Researcher: The target is a cupin from Thermotogaceae. Its site combines strands bearing several nonpolar side chains, neighbouring loops and a short helical stretch.

Target sequence: MRTFVNAHEVVPKKVKEGIEMKVLVWSGKLMMTQVSFKKGCVGDLHSHPHEQISYVVEGEFMYSVGEEKYHMKAGSAIYVPSNVKHQVEALTDGVLLDVFTPIREDYVPHSL

The starting minibinder, 82 residues long: GLSPEEREYERELERLKREFLQASDARYRFEQLLRAKRLAAGGRYRPTPAERREYRRLTRVFRRAARALYALLAAHGLYSPY

A model of the two together, with the target as the first chain:
């Protein structure tokens, strides 16, 4: 687990063209990531058993949760229930913070 | 309603989610036990070899449950690293 980090010290991982992720902090039940998007990039439509919160640090996004769409801007937050399909599109260059419970074990660095 | 294939997917998803959450909770409870020991020792407690082995076991169980769930999602076009 990691209790503390400054985000600028984390080496980003390219997860898709124009989308980079930094795994910031995590415990056994909570994980926070920071995700940077280039304008026009669209994350995959997907679901997972984790509950998720996304918060917009900067930029604007179109965020789909189930059949609802939300225009999000800096300061916007959204909850994604377990197993609900969701997708995000960056309307500008932007940054999201994502929080998951339980942790996304597939994101955990394996060096430990 | 749901097709037979969709009902089977939902049943399997529910089963795998339950196993995944149970494994997550078991590991979390063990972490909280170790955290309580550390607080009681003023931050100087180190896990014993037995405690380290148990944490690794709980981690393997959790990872196996997660992989099974991700495999189901991938088979239905719903798994993505983001």
């Amino acid at each position: 687990m990691r209790t503390f980090v400054n985000a600028h010290e984390v080496v980003p991982k390219k997860v898709k063209e124009g989308i980079e992720m930094k795994v910031l902090v995590w415990s056994g039940k909570l994980m926070m990531t920071q995700v940077s998007f280039k304008k026009g990039c669209v994350g995959d439509l997907h679901s997972h058993p984790h509950e998720q919160i996304s918060y917009v640090v900067e930029g604007e996004f179109m965020y789909s949760v189930g059949e609802e769409k939300y225009h999000m801007k800096a300061g916007s937050a959204i909850y994604v229930p377990s197993n609900v399909k969701h997708q995000v599109e960056a309307l500008t260059d932007g940054v999201l913070l994502d929080v998951f419970t339980p942790i996304r074990e597939d994101y955990v660095p394996h060096s430990l | 309603g749901l097709s037979p294939e969709e009902r089977e997917y939902e049943r399997e998803l529910e089963r795998l989610k339950r196993e995944f959450l149970q494994a997550s909770d078991a590991r979390y409870r063990f972490e909280q036990l170790l955290r309580a020991k550390r607080l009681a020792a003023g931050g100087r407690y180190r896990p014993t070899p037995a405690e380290r082995r148990e944490y690794r076991r709980l981690t393997r169980v959790f990872r196996r449950a997660a992989r099974a769930l991700y495999a189901l999602l991938a088979a239905h076009g719903l798994y993505s690293p983001y």

What does P81F do in the binder's tail?

Modeller: Every structure and binding effect here is computed, not measured. P81F is predicted to be very harmful. Pro81 makes a backbone hydrogen bond to target Tyr107, but the variant has no reliable placement, so its contacts cannot explain the loss. The starting design remains the parent sequence.

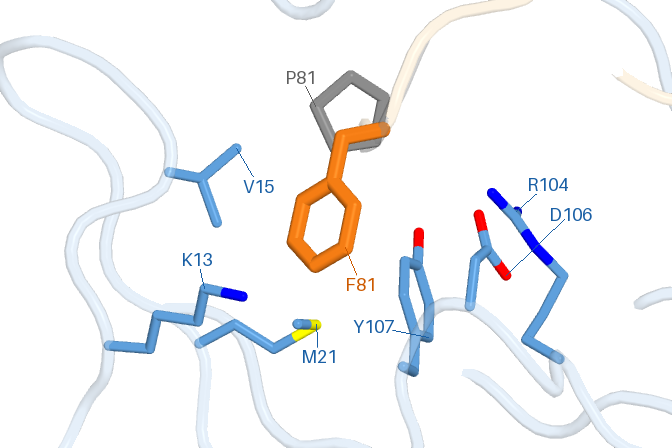
P81F, with the old side chain gray, the new one orange and target residues, including Met21 and Tyr107, blue. Here and below, any dashes link polar atoms that lie close in one sampled model; some don't hold up in repeat predictions, and the text doesn't count them.

Researcher: What about F62V, in the second helix?

Modeller: Predicted affinity increases, and this becomes the parent sequence. Phe62 lies against target Ile103 and Glu105, while valine touches only Glu105. The ring may be too bulky to sit comfortably here.

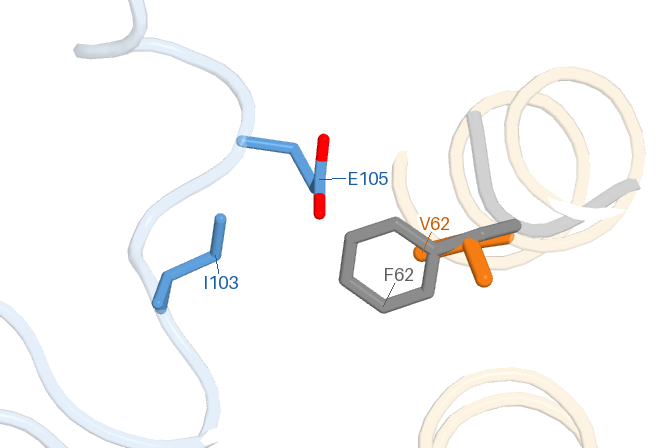
F62V beside target Ile103 and Glu105.

Researcher: And P81F on that background?

Modeller: Now it is predicted to be beneficial, and it is kept. Phe81 retains the backbone bond to target Tyr107, adds one to Arg104, and nestles against Lys13, Val15, Met21 and Tyr107. Binder Tyr82 also reaches target Met21. The mutation's effect thus depends on position 62, perhaps because valine leaves the binder room to settle.

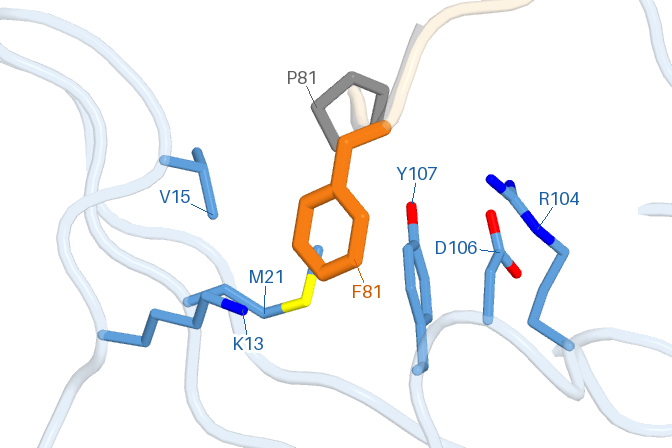
P81F among target Lys13, Val15, Met21, Arg104 and Tyr107.

Researcher: How does V62R fare?

Modeller: It underperforms badly in silico, so valine stays. Arginine might seem a natural partner for target Glu105, which valine touches, but no dependable pose emerges. As with phenylalanine, size may be the difficulty.

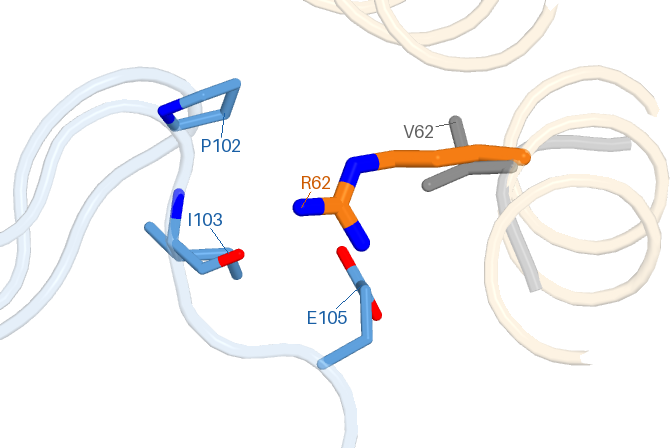
V62R laid onto the earlier design's pose, near target Ile103 and Glu105.

Researcher: What about L69V with Y82F?

Modeller: Predicted binding is stronger, and both enter the parent sequence. In the second helix, Val69 keeps leucine's contact with target Pro49. At the tail's end, Phe82 gives up tyrosine's hydrogen bond to target Asp98 and its contacts with Met21 and Val88. It keeps target Val35 and Phe37 and gains Val15, Ile19 and Gly43. Binder Ser80 also loses a backbone bond to target Arg104. The largely nonpolar pocket plausibly suits a ring without a hydroxyl, but neither mutation can be credited alone.

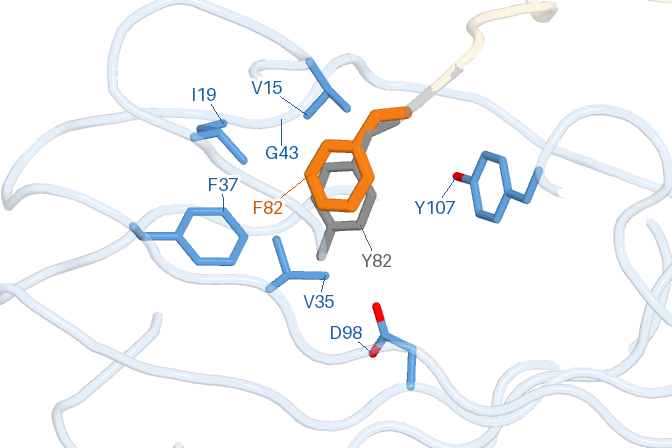
Y82F among target Val15, Ile19, Val35, Phe37 and Asp98.

Researcher: And E31R, in the first helix?

Modeller: Predicted affinity decreases sharply, and Glu31 stays. Glutamate only grazes target Gly28, and arginine only grazes Ser27 and Gly28. Farther away, binder Phe82 loses its backbone bond to target Asp44. Repulsion from target Lys29 is conceivable, but the local contacts explain little.

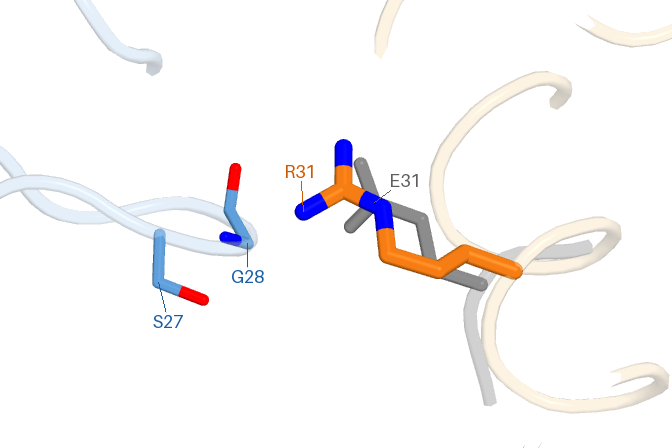
E31R near target Ser27 and Gly28.

Researcher: What does S24F do on the same helix?

Modeller: It is predicted to be deleterious and is dropped. Serine touches target Pro102, and phenylalanine adds Lys29 and Ile103. Meanwhile the tail gains some contacts but loses its packing on target Val15 and its backbone bond to Asp44. Extra bulk here may shift the binder's seating.

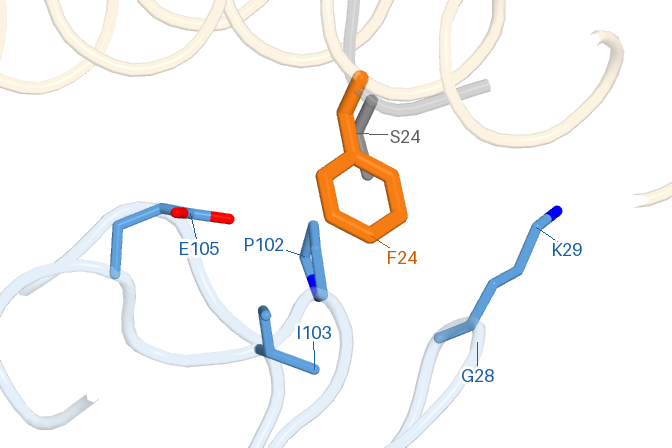
S24F beside target Lys29, Pro102 and Ile103.

Researcher: And K17R together with D25S?

Modeller: Predicted binding is far weaker, so neither is kept. In the parent sequence's first helix, Lys17 hydrogen-bonds to target Ser82, and Asp25 forms a salt bridge with target Lys29. The variant cannot be placed with confidence, and the two effects cannot be separated.

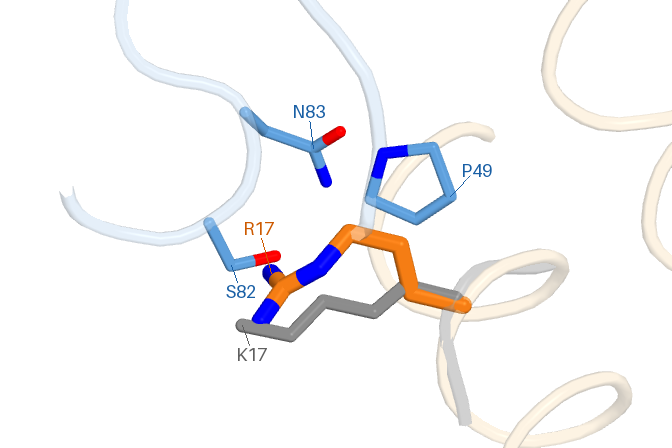
K17R laid onto the earlier design's pose, near target Pro49, Ser82 and Asn83.

Researcher: What about F20L with L21F?

Modeller: The pair is predicted to be neutral, and the parent sequence stands. Phe20 rests on target Pro49, His50 and Pro102, whereas leucine merely brushes the first two. Phe21 keeps leucine's contact with target Pro102 and adds Pro49, so moving the ring along the helix may offset the lost packing.

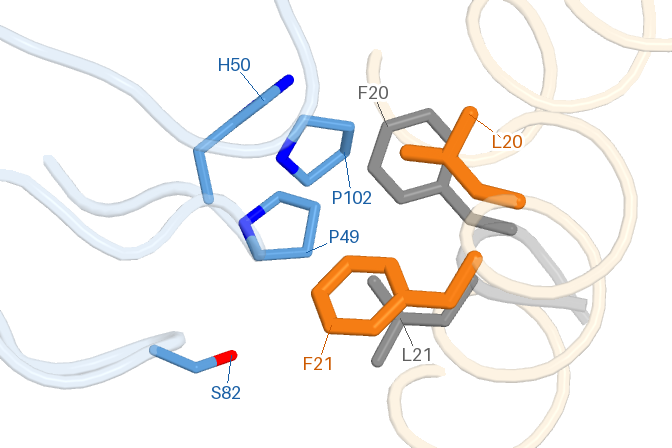
F20L and L21F near target Pro49, His50 and Pro102.

Researcher: How do V69L and L78F fare together?

Modeller: They are predicted to be strongly deleterious and are discarded. Position 69 still touches target Pro49. In the tail, position 78 still lies against target Lys85 and bonds through its backbone to Ser47. Both side chains grow, so crowding is possible, but the unchanged contacts do not explain the result.

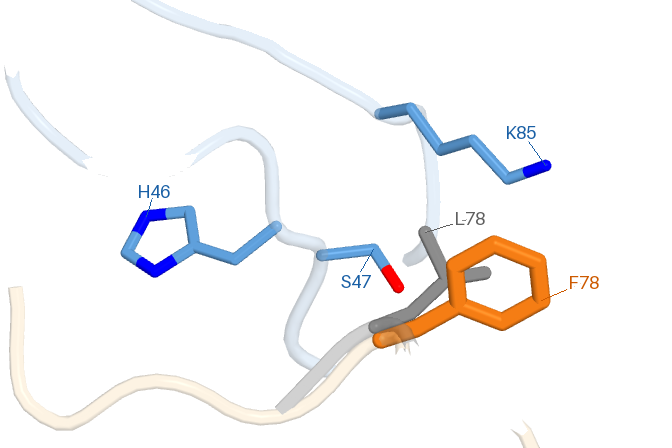
L78F beside target His46, Ser47 and Lys85.

Researcher: And F20Y?

Modeller: It underperforms in silico, so Phe20 stays. Tyrosine keeps the ring's contacts and adds hydrogen bonds to target His50 and the backbone of Ile103. Burying a hydroxyl means stripping away its water, a cost these bonds may not repay.

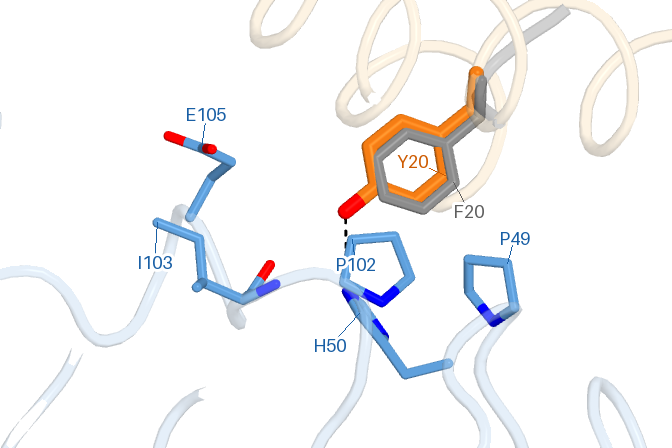
F20Y among target Pro49, His50, Pro102 and Ile103.

Researcher: What about R35Q, farther along the first helix?

Modeller: It is predicted to be harmless, though it is not adopted. Arginine only skims target Ser27 and glutamine makes no lasting contact, which suggests a peripheral position.

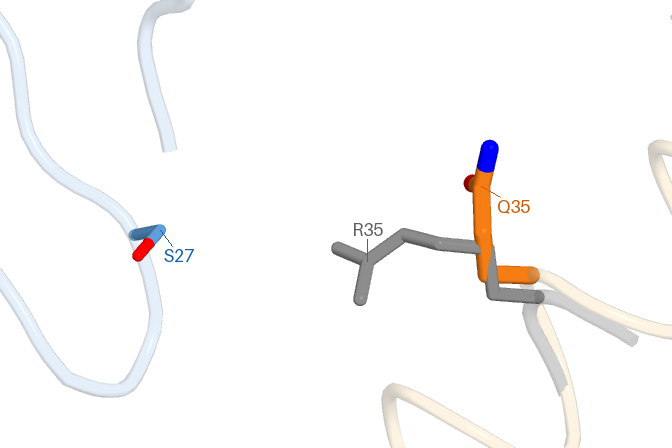
R35Q near target Ser27.

Researcher: What does K17T do?

Modeller: It outperforms the parent sequence in silico and is carried forward. Lysine's contact with target Ser82 gives way to packing against Pro49 and a hydrogen bond to Asn83. Threonine offers a methyl and a hydroxyl on a short side chain, which may suit this partly polar patch with less flexibility to lose.

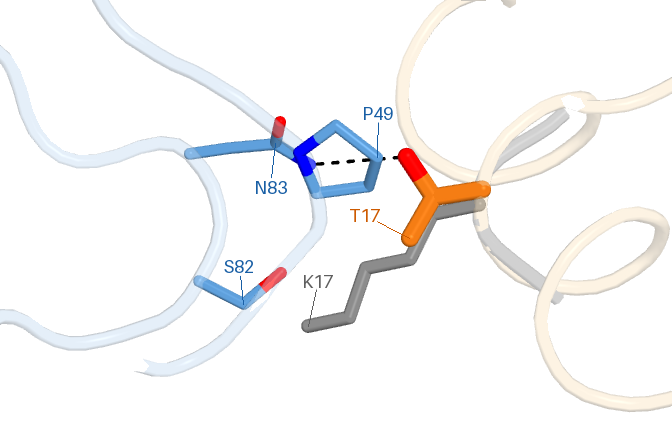
K17T beside target Pro49, Ser82 and Asn83.

Researcher: And F81V?

Modeller: Predicted affinity is about the same, and Phe81 stays. Valine keeps the backbone bond to target Tyr107 but loses the one to Arg104 and all the ring's packing. The earlier gain from P81F may therefore owe more to removing proline's backbone constraint than to adding a ring.

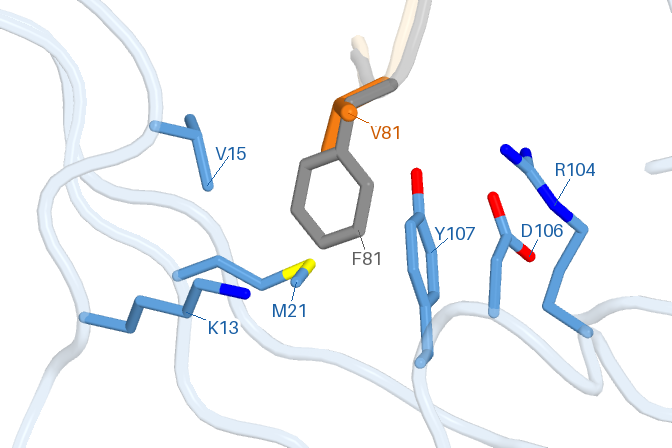
F81V among target Lys13, Val15, Met21, Arg104 and Tyr107.

Researcher: How does D25F fare?

Modeller: It is predicted to be neutral and is set aside. The salt bridge to target Lys29 disappears, and phenylalanine finds no steady partner. The tail gains contact with target His46, while binder Phe81 leaves target Val15. The bridge seems dispensable, as exposed charge pairs often are.

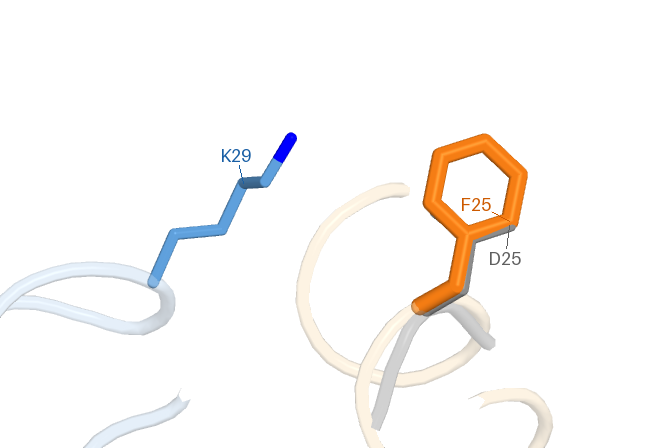
D25F near target Lys29.

Researcher: What about R67K, in the second helix?

Modeller: Predicted binding hardly changes, so Arg67 remains. Arginine leans on target Leu112, while lysine keeps the charge but scarcely reaches it. That contact probably contributes little.

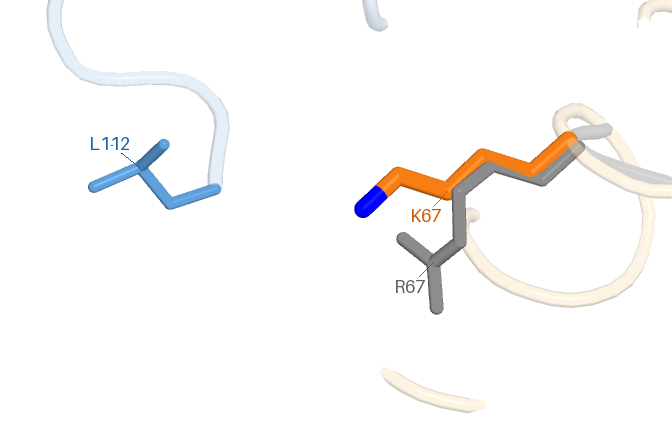
R67K near target Leu112.

Researcher: And L78D?

Modeller: It performs about as well as the parent sequence in silico and is not retained. Leucine's packing against target Lys85 becomes a salt bridge, and the backbone bond to target Ser47 persists. Lysine has a nonpolar stem and a charged tip, so one interaction may substitute for the other.

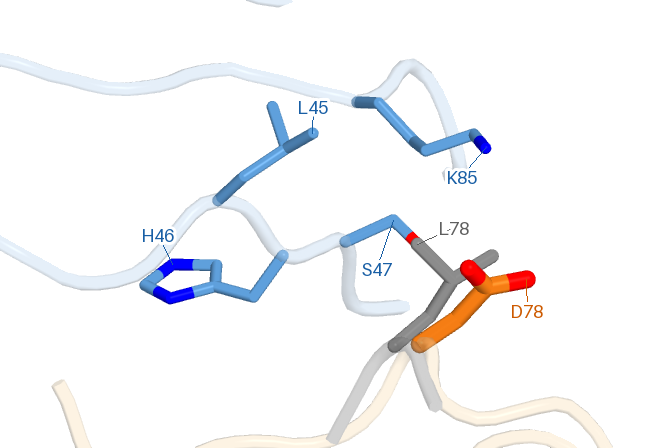
L78D beside target Ser47 and Lys85.

Researcher: What does F20I do?

Modeller: It is predicted to be neutral, leaving Phe20 in place. Isoleucine keeps target Pro49 but loses His50 and Pro102, and binder Arg63 stops packing against target Glu105. A nonpolar side chain seems sufficient here, even without a ring.

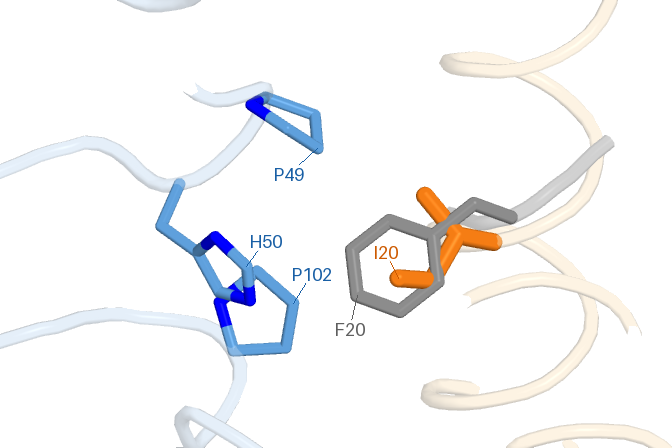
F20I near target Pro49, His50 and Pro102.

Researcher: Which design comes out best overall?

Modeller: The one carrying K17T, F62V, L69V, P81F and Y82F. It far outperforms the start in silico, and its interface is predicted with confidence.

Final sequence: GLSPEEREYERELERLTREFLQASDARYRFEQLLRAKRLAAGGRYRPTPAERREYRRLTRVVRRAARAVYALLAAHGLYSFF

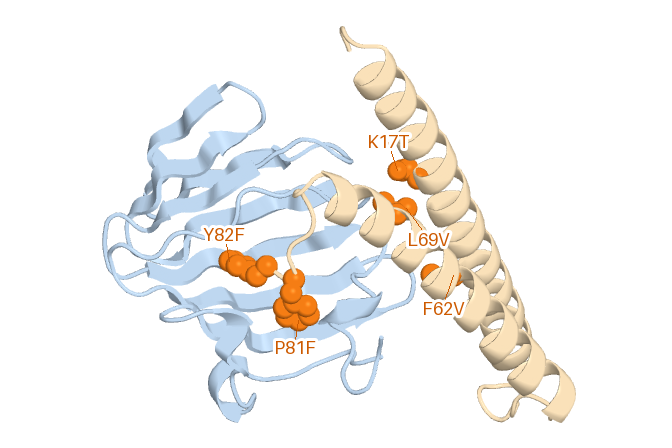
The whole final complex, with the target pale blue, the binder pale orange and side chains that differ from the start as orange spheres.

Researcher: So what does this target want from a binder?

Modeller: The predictions favor a tail that makes backbone bonds to target Ser47 and Tyr107 and sets Phe82 among the target's nonpolar strand residues. That ring is favored jointly with binder Val69. With valine at binder position 62, either phenylalanine or valine serves at 81, and 78 accepts leucine or aspartate.

On the binder's helices, they favor compact side chains: Val62 against target Glu105, Thr17 by target Pro49 and Asn83, and Ser24 against target Pro102. Position 20 does best with a nonpolar side chain, while 25, 35 and 67 tolerate the single mutations tried.

They argue against bulk at 24 or 62, tyrosine at 20, arginine at 31, and the pairs K17R with D25S and V69L with L78F. Extra contacts alone do not reliably make predicted binding stronger.